Client: An arginine sits on a helix of my target, right beside a glutamate and near a stretch of strand. The protein is the NUDIX-family ADP-ribose pyrophosphatase YjhB from Halobacterium, and I have a 94-residue minibinder for that site.

The target: MTTPTGASQPLDLVPAVVAVVLDGEGRVCLVRDEKRDRWTLPMGRVDPGESVREAVVREVREEAGLVVTGPELTGVYTDPATQVFDTPDGRKQFLAHVFRCEWVDGDPEPDGDETTAVDFFAVGDYPNDLEPSDDWVVHALDGDGVEVT

The starting binder: SPLDVEIIVEPEDNVEVKSYEVNQKKPDAYVVIAYLLALAGDIEEVSVTLYDKDGNKLNRASIKGLKMSKGKDDVVAVKVEAGGVAKIVVKVKD

Structure prediction before any mutation:
Amino acid sequence: MTTPTGASQPLDLVPAVVAVVLDGEGRVCLVRDEKRDRWTLPMGRVDPGESVREAVVREVREEAGLVVTGPELTGVYTDPATQVFDTPDGRKQFLAHVFRCEWVDGDPEPDGDETTAVDFFAVGDYPNDLEPSDDWVVHALDGDGVEVT
Amino acid sequence: SPLDVEIIVEPEDNVEVKSYEVNQKKPDAYVVIAYLLALAGDIEEVSVTLYDKDGNKLNRASIKGLKMSKGKDDVVAVKVEAGGVAKIVVKVKD
């Protein structure tokens, strides 16, 4: 009897933030991901030395060129069925913190590297299905309390 | 200051301004980003007032009614427009 010797790569847990940025007119900011050729919510990893609220403000500014105010936590989504991804630096399970944010300044501007376009879309009328889920936006707008999975 | 204006930040006793930024992407438009830590409870107001070189108030904007408790942080951004700005006063009222 032989024990399997090819264990899968370690799965790292990664704190991440996702932004539901509102323009005050019923629209949500999306960014165009170059490599995946899809529109997504602004998102990224939390850096050492910052809070999750600071991280989401930074990510929106970097990816979409927007200054936002008052990020409010609406959900934490961690289920390995939906949050495990292969990345260039290994397998990651993202601990996604979703924030509703209000746009204060800046014009939509992609970073020219990871994102190639930025625009606002009417809620529920997106150019593609959102990954991982439209439901995050629905809860951010209409839900009660912080959803946790 | 990188904006050639005087910047004064005046938090009251029950809030800490951990850091701040003052940005100007367009002429005559100032965006103040304040990184706050509540030391007790709610924060009543974050205001930004623009003054000219003679001390005249040019414009003011604020965000009010921040729901907070001891140890909660927040990031607040306030945009204010005026020409001829020599001084920016940021007040955080607990």
């Amino acid at each position: 009897m032989t024990t399997p010797t090819g264990a899968s790569q370690p799965l790292d847990l990664v704190p991440a933030v996702v932004a539901v940025v509102l323009d005050g007119e019923g629209r949500v900011c999306l960014v165009r991901d170059e490599k995946r050729d899809r529109w997504t919510l602004p998102m990224g990893r939390v850096d050492p030395g910052e809070s999750v609220r600071e991280a989401v403000v930074r990510e929106v500014r970097e990816e979409a060129g927007l200054v936002v105010t008052g990020p409010e936590l609406t959900g934490v989504y961690t289920d390995p069925a939906t949050q495990v991804f292969d990345t260039p630096d290994g397998r990651k399970q993202f601990l996604a913190h979703v924030f509703r944010c209000e746009w204060v300044d800046g014009d939509p501007e992609p970073d020219g590297d990871e994102t190639t376009a930025v625009d606002f879309f009417a809620v529920g009328d997106y150019p593609n299905d959102l990954e991982p889920s439209d439901d995050w936006v629905v809860h951010a707008l209409d839900g009660d309390g912080v959803e946790v999975t | 200051s990188p904006l050639d204006v005087e910047i004064i930040v005046e938090p009251e006793d029950n809030v800490e301004v951990k850091s701040y930024e003052v940005n100007q992407k367009k002429p005559d438009a100032y965006v103040v980003i304040a990184y706050l830590l509540a030391l007790a409870g709610d924060i009543e107001e974050v205001s930004v007032t623009l003054y000219d070189k003679d001390g005249n108030k040019l414009n003011r904007a604020s965000i009010k009614g921040l729901k907070m408790s001891k140890g909660k942080d927040d990031v607040v951004a306030v945009k204010v427009e005026a020409g001829g700005v020599a001084k920016i006063v940021v007040k955080v009222k607990d």

Consultant: Every structure and outcome I describe is computed, with no experimental confirmation. Each variant is compared with the parent sequence, meaning the best design so far.

Client: Binder Tyr35, on strand 3, rests against target Glu54. Does Y35S leave binding intact?

Consultant: Yes, and predicted binding improves, so Y35S enters the parent sequence. Ser35 keeps the contact and adds a hydrogen bond to Glu54. A short hydroxyl side chain probably suits that carboxylate better than a bulky ring.

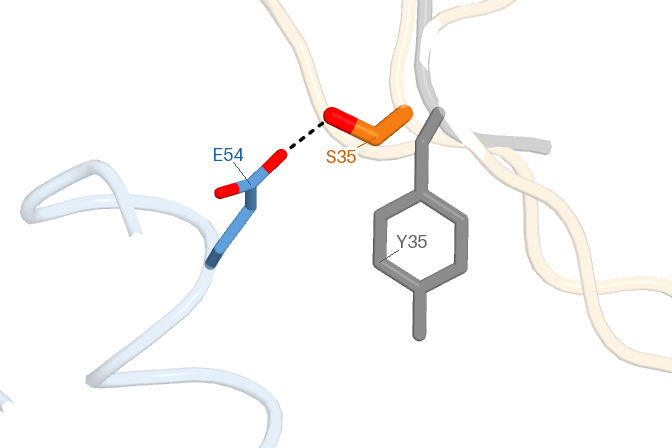
Y35S beside target Glu54, with the old side chain gray, the new one orange and the target blue. The close-ups each come from a single predicted structure, whose polar contacts are dashed; the description keeps to bonds found in a majority of the models.

Client: Binder Lys18, on strand 2, forms a salt bridge with the same glutamate. Following K18Y, how does the binder compare?

Consultant: It is predicted to bind worse. Tyr18 only grazes target Ser51 and Glu54, and binder Asp73 loses its hydrogen bond to Ser51. The missing charge pair is the likely cost.

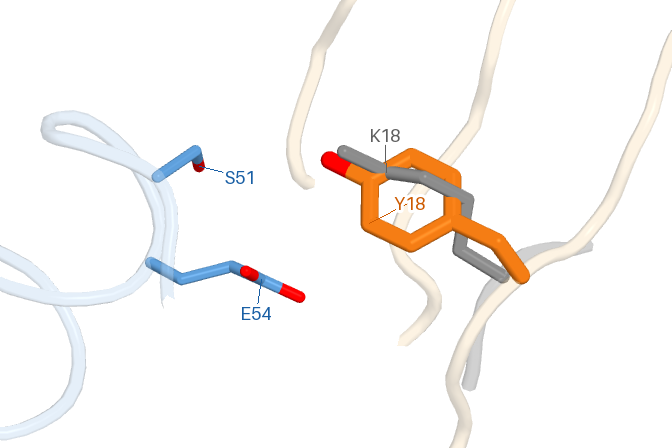
K18Y with target Ser51 and Glu54.

Client: Binder Asp74, on strand 6, just brushes target Arg53, Gly70 and Pro71. With D74N, is binding predicted to drop?

Consultant: Yes, it is. Asn74 makes the same faint contacts, and binder Lys72 no longer sits close to the like charge of Arg53. Neither explains the decline.

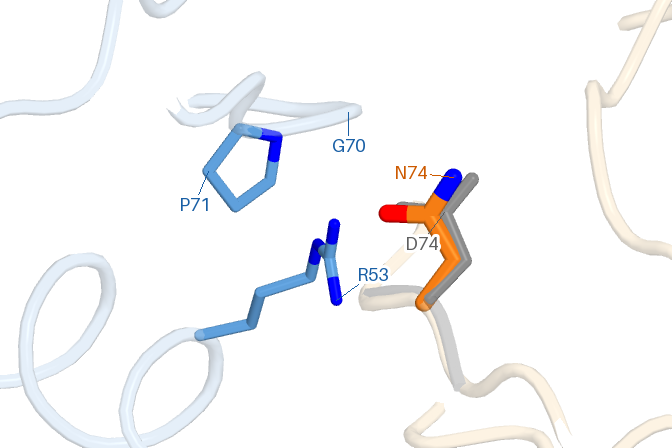
D74N with target Arg53, Gly70 and Pro71.

Client: Binder Lys79, on strand 6, lies against target Asp105 and forms a salt bridge with it. Does K79L compromise recognition?

Consultant: Yes, severely in the prediction. Leu79 hardly reaches target Val104. Binder Lys26 also loses its salt bridge to target Asp107, and binder Ala77 its contact with Val104. The lysine seems to anchor this end of the interface to an acidic patch.

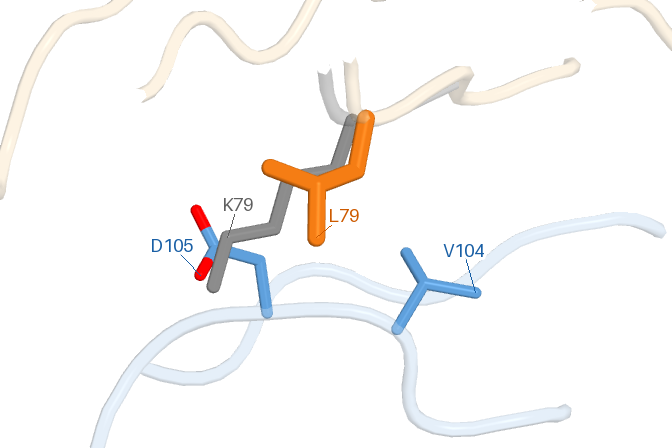
K79L with target Val104 and Asp105.

Client: Binder Lys72, on strand 6, puts its positive charge near target Arg53. Does binding hold up after K72Q?

Consultant: Yes, modelled binding improves, and K72Q joins Y35S in the parent sequence. Gln72 scarcely contacts Arg53, so the gain probably comes from removing repulsion.

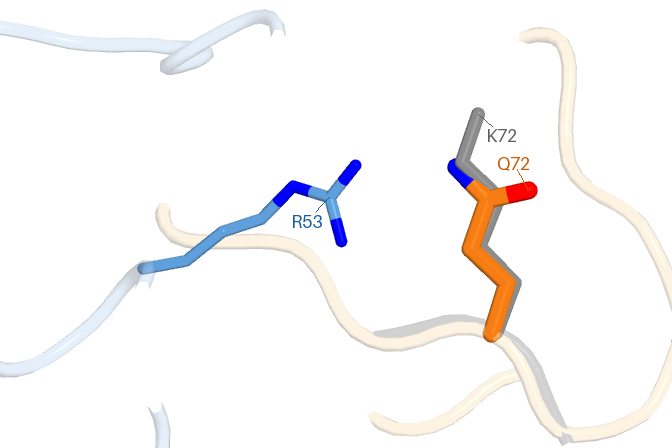
K72Q with target Arg53.

Client: Binder Ala77, on strand 6, nestles against target Thr69 and Val104, with a backbone hydrogen bond to Thr69. How does A77L compare with the parent sequence?

Consultant: It is predicted to bind far worse. The complex has no reliable arrangement, so I cannot describe new contacts. Leucine may simply be too large where the strands meet.

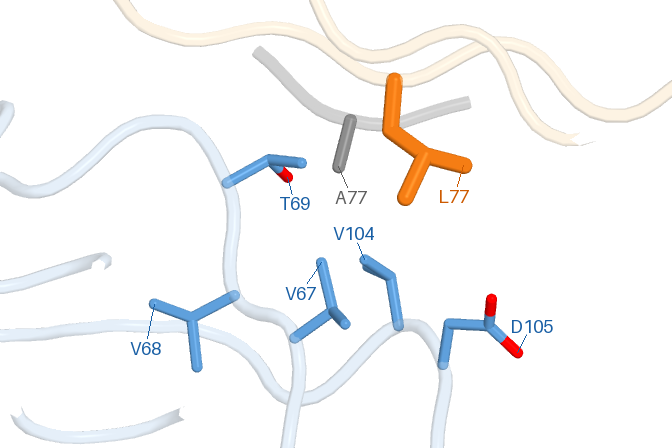
A77L with target Val67, Val68, Thr69, Val104 and Asp105.

Client: Back to binder Asp74 and its light contacts with target Arg53, Gly70 and Pro71. Assuming D74T, is binding predicted to drop?

Consultant: No, it is predicted to stay about level, and Asp74 is retained. Thr74 skims the same residues. Since threonine is also neutral, charge loss alone is a poor explanation for the asparagine result, although the parent sequence has changed in between.

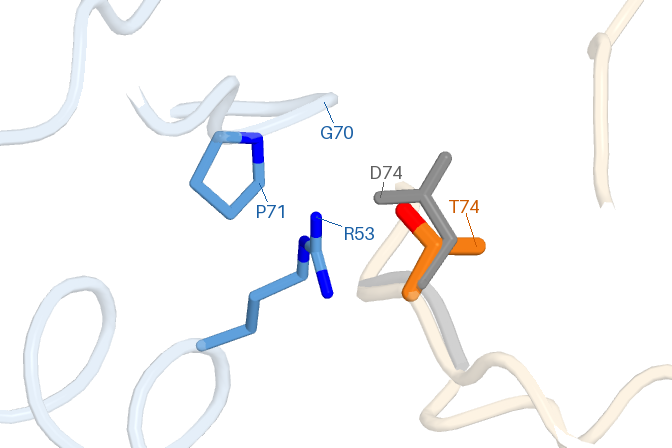
D74T with target Arg53, Gly70 and Pro71.

Client: Binder Pro27 lies in a loop with no lasting target contact. Does P27K compromise recognition?

Consultant: No, predicted recognition is essentially unaffected, and proline stays. Lys27 makes no consistent contact either, which probably explains why. Elsewhere, binder Asp73 settles against target Arg53 without evident benefit.

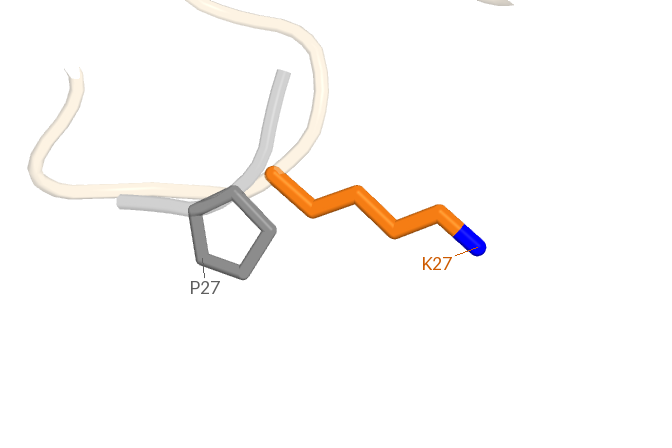
P27K, with no target residue close enough to be drawn.

Client: Binder Ile33, on strand 3, presses against target Val67. Does I33V leave binding intact?

Consultant: Yes, computed binding is about the same, and the parent sequence keeps isoleucine. The shorter Val33 only brushes Val67, suggesting that this contact tolerates some loosening.

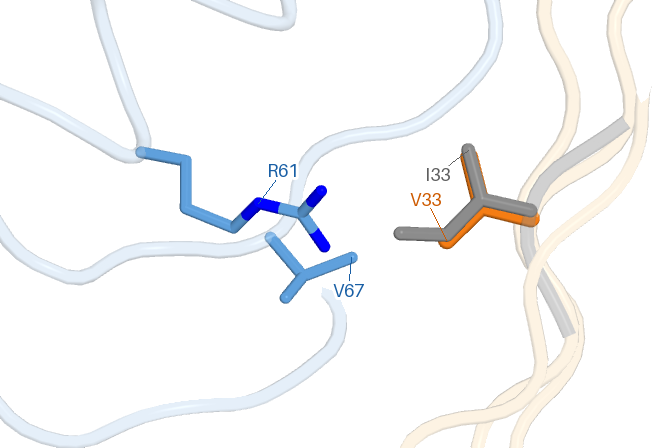
I33V with target Arg61 and Val67.

Client: Binder Asn23, on strand 2, makes only glancing contact with target Arg61. Following N23L, how does the binder compare?

Consultant: It is predicted to bind better, so N23L is carried forward. Leu23 lies against Arg61. Arginine has a hydrocarbon stretch beneath its charged tip, which plausibly suits leucine better than a polar amide.

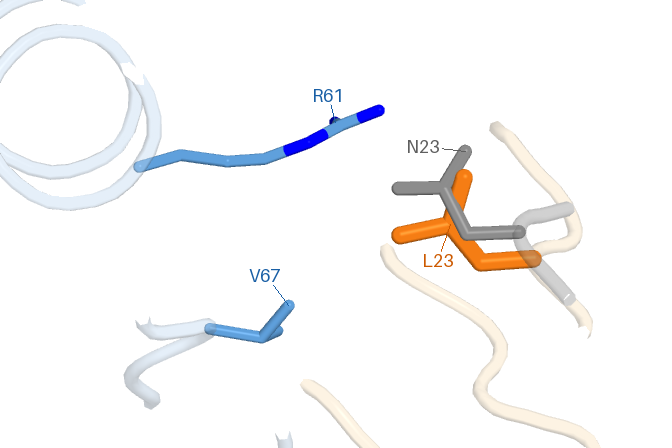
N23L with target Arg61 and Val67.

Client: Binder Val31, on strand 3, sits against target Asp105. Is binding expected to fall with V31Y?

Consultant: Yes, it is predicted to fall sharply. Tyr31 keeps the contact and hydrogen-bonds to Asp105, and binder Lys26 gains a salt bridge there too. However, binder Ala77 loses its packing against target Val104. The large ring may disturb a close fit that matters more than the added polar bonds.

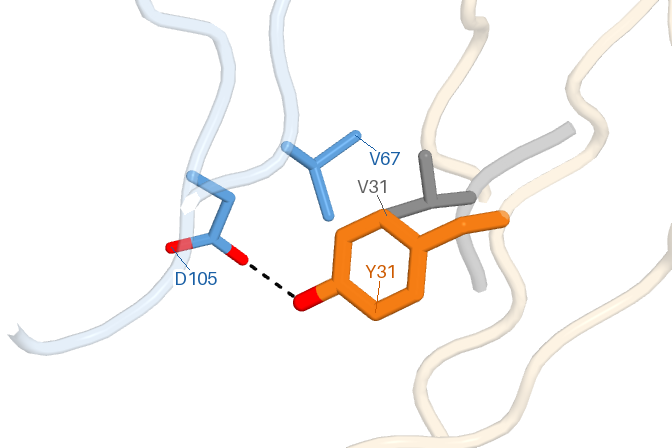
V31Y with target Val67 and Asp105.

Client: Binder Ala40 is a loop residue without any persistent target contact. Does A40S compromise recognition?

Consultant: No, modelled recognition is much the same, and alanine stays. Ser40 does not engage the target either, so its hydroxyl presumably has little to offer.

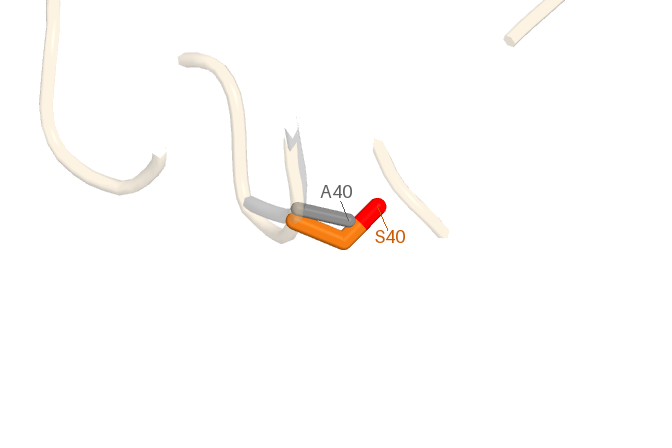
A40S, with no target residue near enough to show.

Client: Binder Val75, on strand 6, tucks against target Arg53, Glu54 and Val57, and its backbone hydrogen-bonds to that of target Gly70. Does V75T leave binding intact?

Consultant: No, it greatly impairs predicted binding. Thr75 keeps the backbone bond and the Val57 contact but loses the packing against Arg53 and Glu54. Threonine is close to valine in shape, so the likely problem is a hydroxyl where a nonpolar methyl fits.

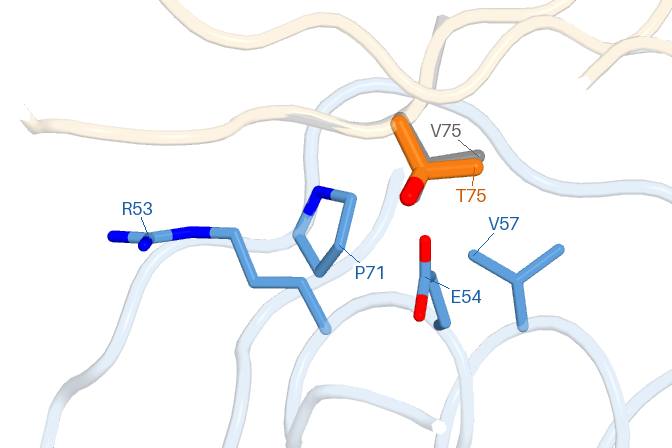
V75T with target Arg53, Glu54, Val57 and Pro71.

Client: Binder Glu21, on strand 2, forms a salt bridge with target Arg61. How does E21H compare with the parent sequence?

Consultant: It is predicted to bind worse. His21 only grazes Arg61, while binder Leu23 and Ala77 lose their packing against target Arg61 and Val104, respectively. Binder Val31 now meets target Val67, and binder Ile33 meets Arg61, but these apparently cannot replace the charge pair.

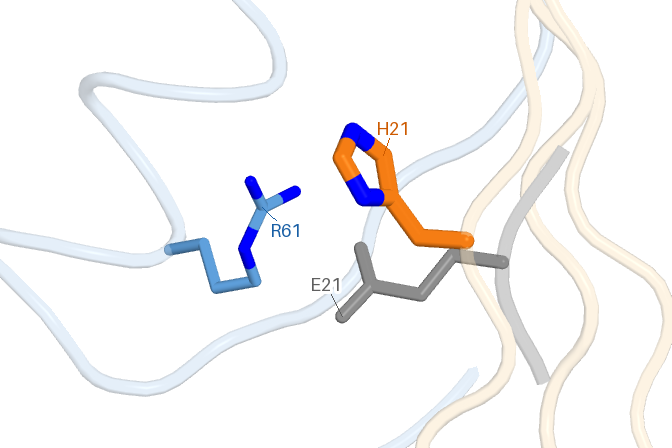
E21H with target Arg61.

Client: Suppose E21W replaces that same partner of target Arg61. Is binding predicted to drop?

Consultant: Yes, the predicted drop is large. Trp21 makes no salt bridge and merely brushes target Glu54. Binder Lys18, Asp73 and Ala77 lose their respective links to target Glu54, Ser51 and Val104. Binder Ser19 gains a hydrogen bond to Glu54, and binder Val31 a contact with target Val67. The bulky ring probably shifts the interface as well as removing the charge.

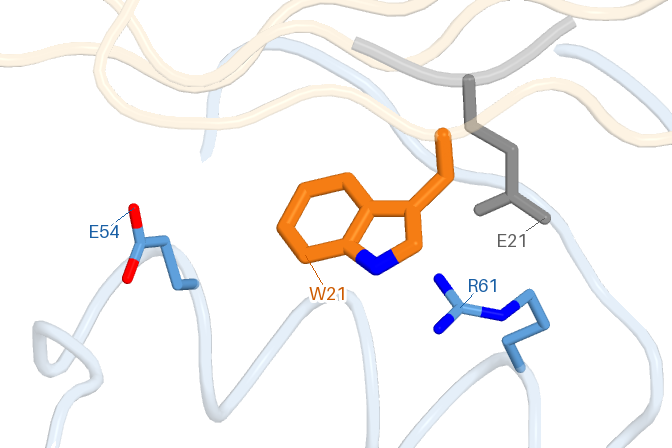
E21W with target Glu54 and Arg61.

Client: Which design is best overall?

Consultant: The one carrying Y35S, K72Q and N23L. It is predicted to bind far better than the start, with a confidently modelled interface.

Its sequence: SPLDVEIIVEPEDNVEVKSYEVLQKKPDAYVVIASLLALAGDIEEVSVTLYDKDGNKLNRASIKGLKMSKGQDDVVAVKVEAGGVAKIVVKVKD

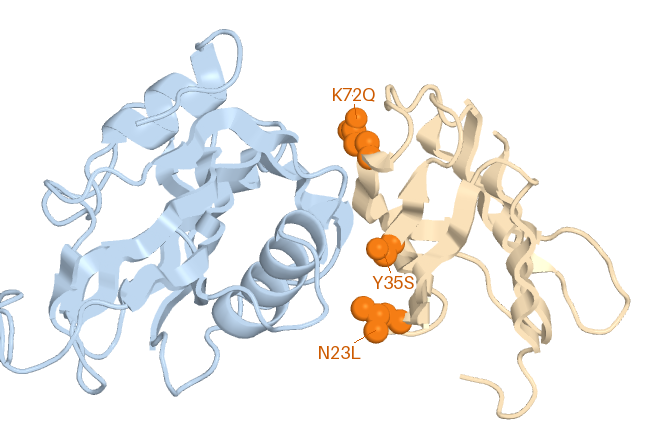
The final complex, with the target pale blue, the binder pale orange and the side chains changed by Y35S, K72Q and N23L as orange spheres.

Client: So what does this target want from a binder?

Consultant: The predictions favor a closely fitting strand 6, with backbone hydrogen bonds to target Thr69 and Gly70, a nonpolar valine at binder position 75 and a small alanine at 77. Around that, they favor complementary charges: binder Lys18 with target Glu54, binder Glu21 with target Arg61, and binder Lys79 with target Asp105. Binder Asp73 and Lys26 also pair with target Arg53 and Asp107, though no substitution tests them.

Elsewhere on the binder, they favor a small hydrogen-bond donor at 35, leucine at 23 and a neutral side chain at 72. They argue against bulk at 31 or 77, polarity at 75, asparagine at 74, a positive charge beside target Arg53, and trading the tested salt bridges for aromatic or hydrophobic side chains.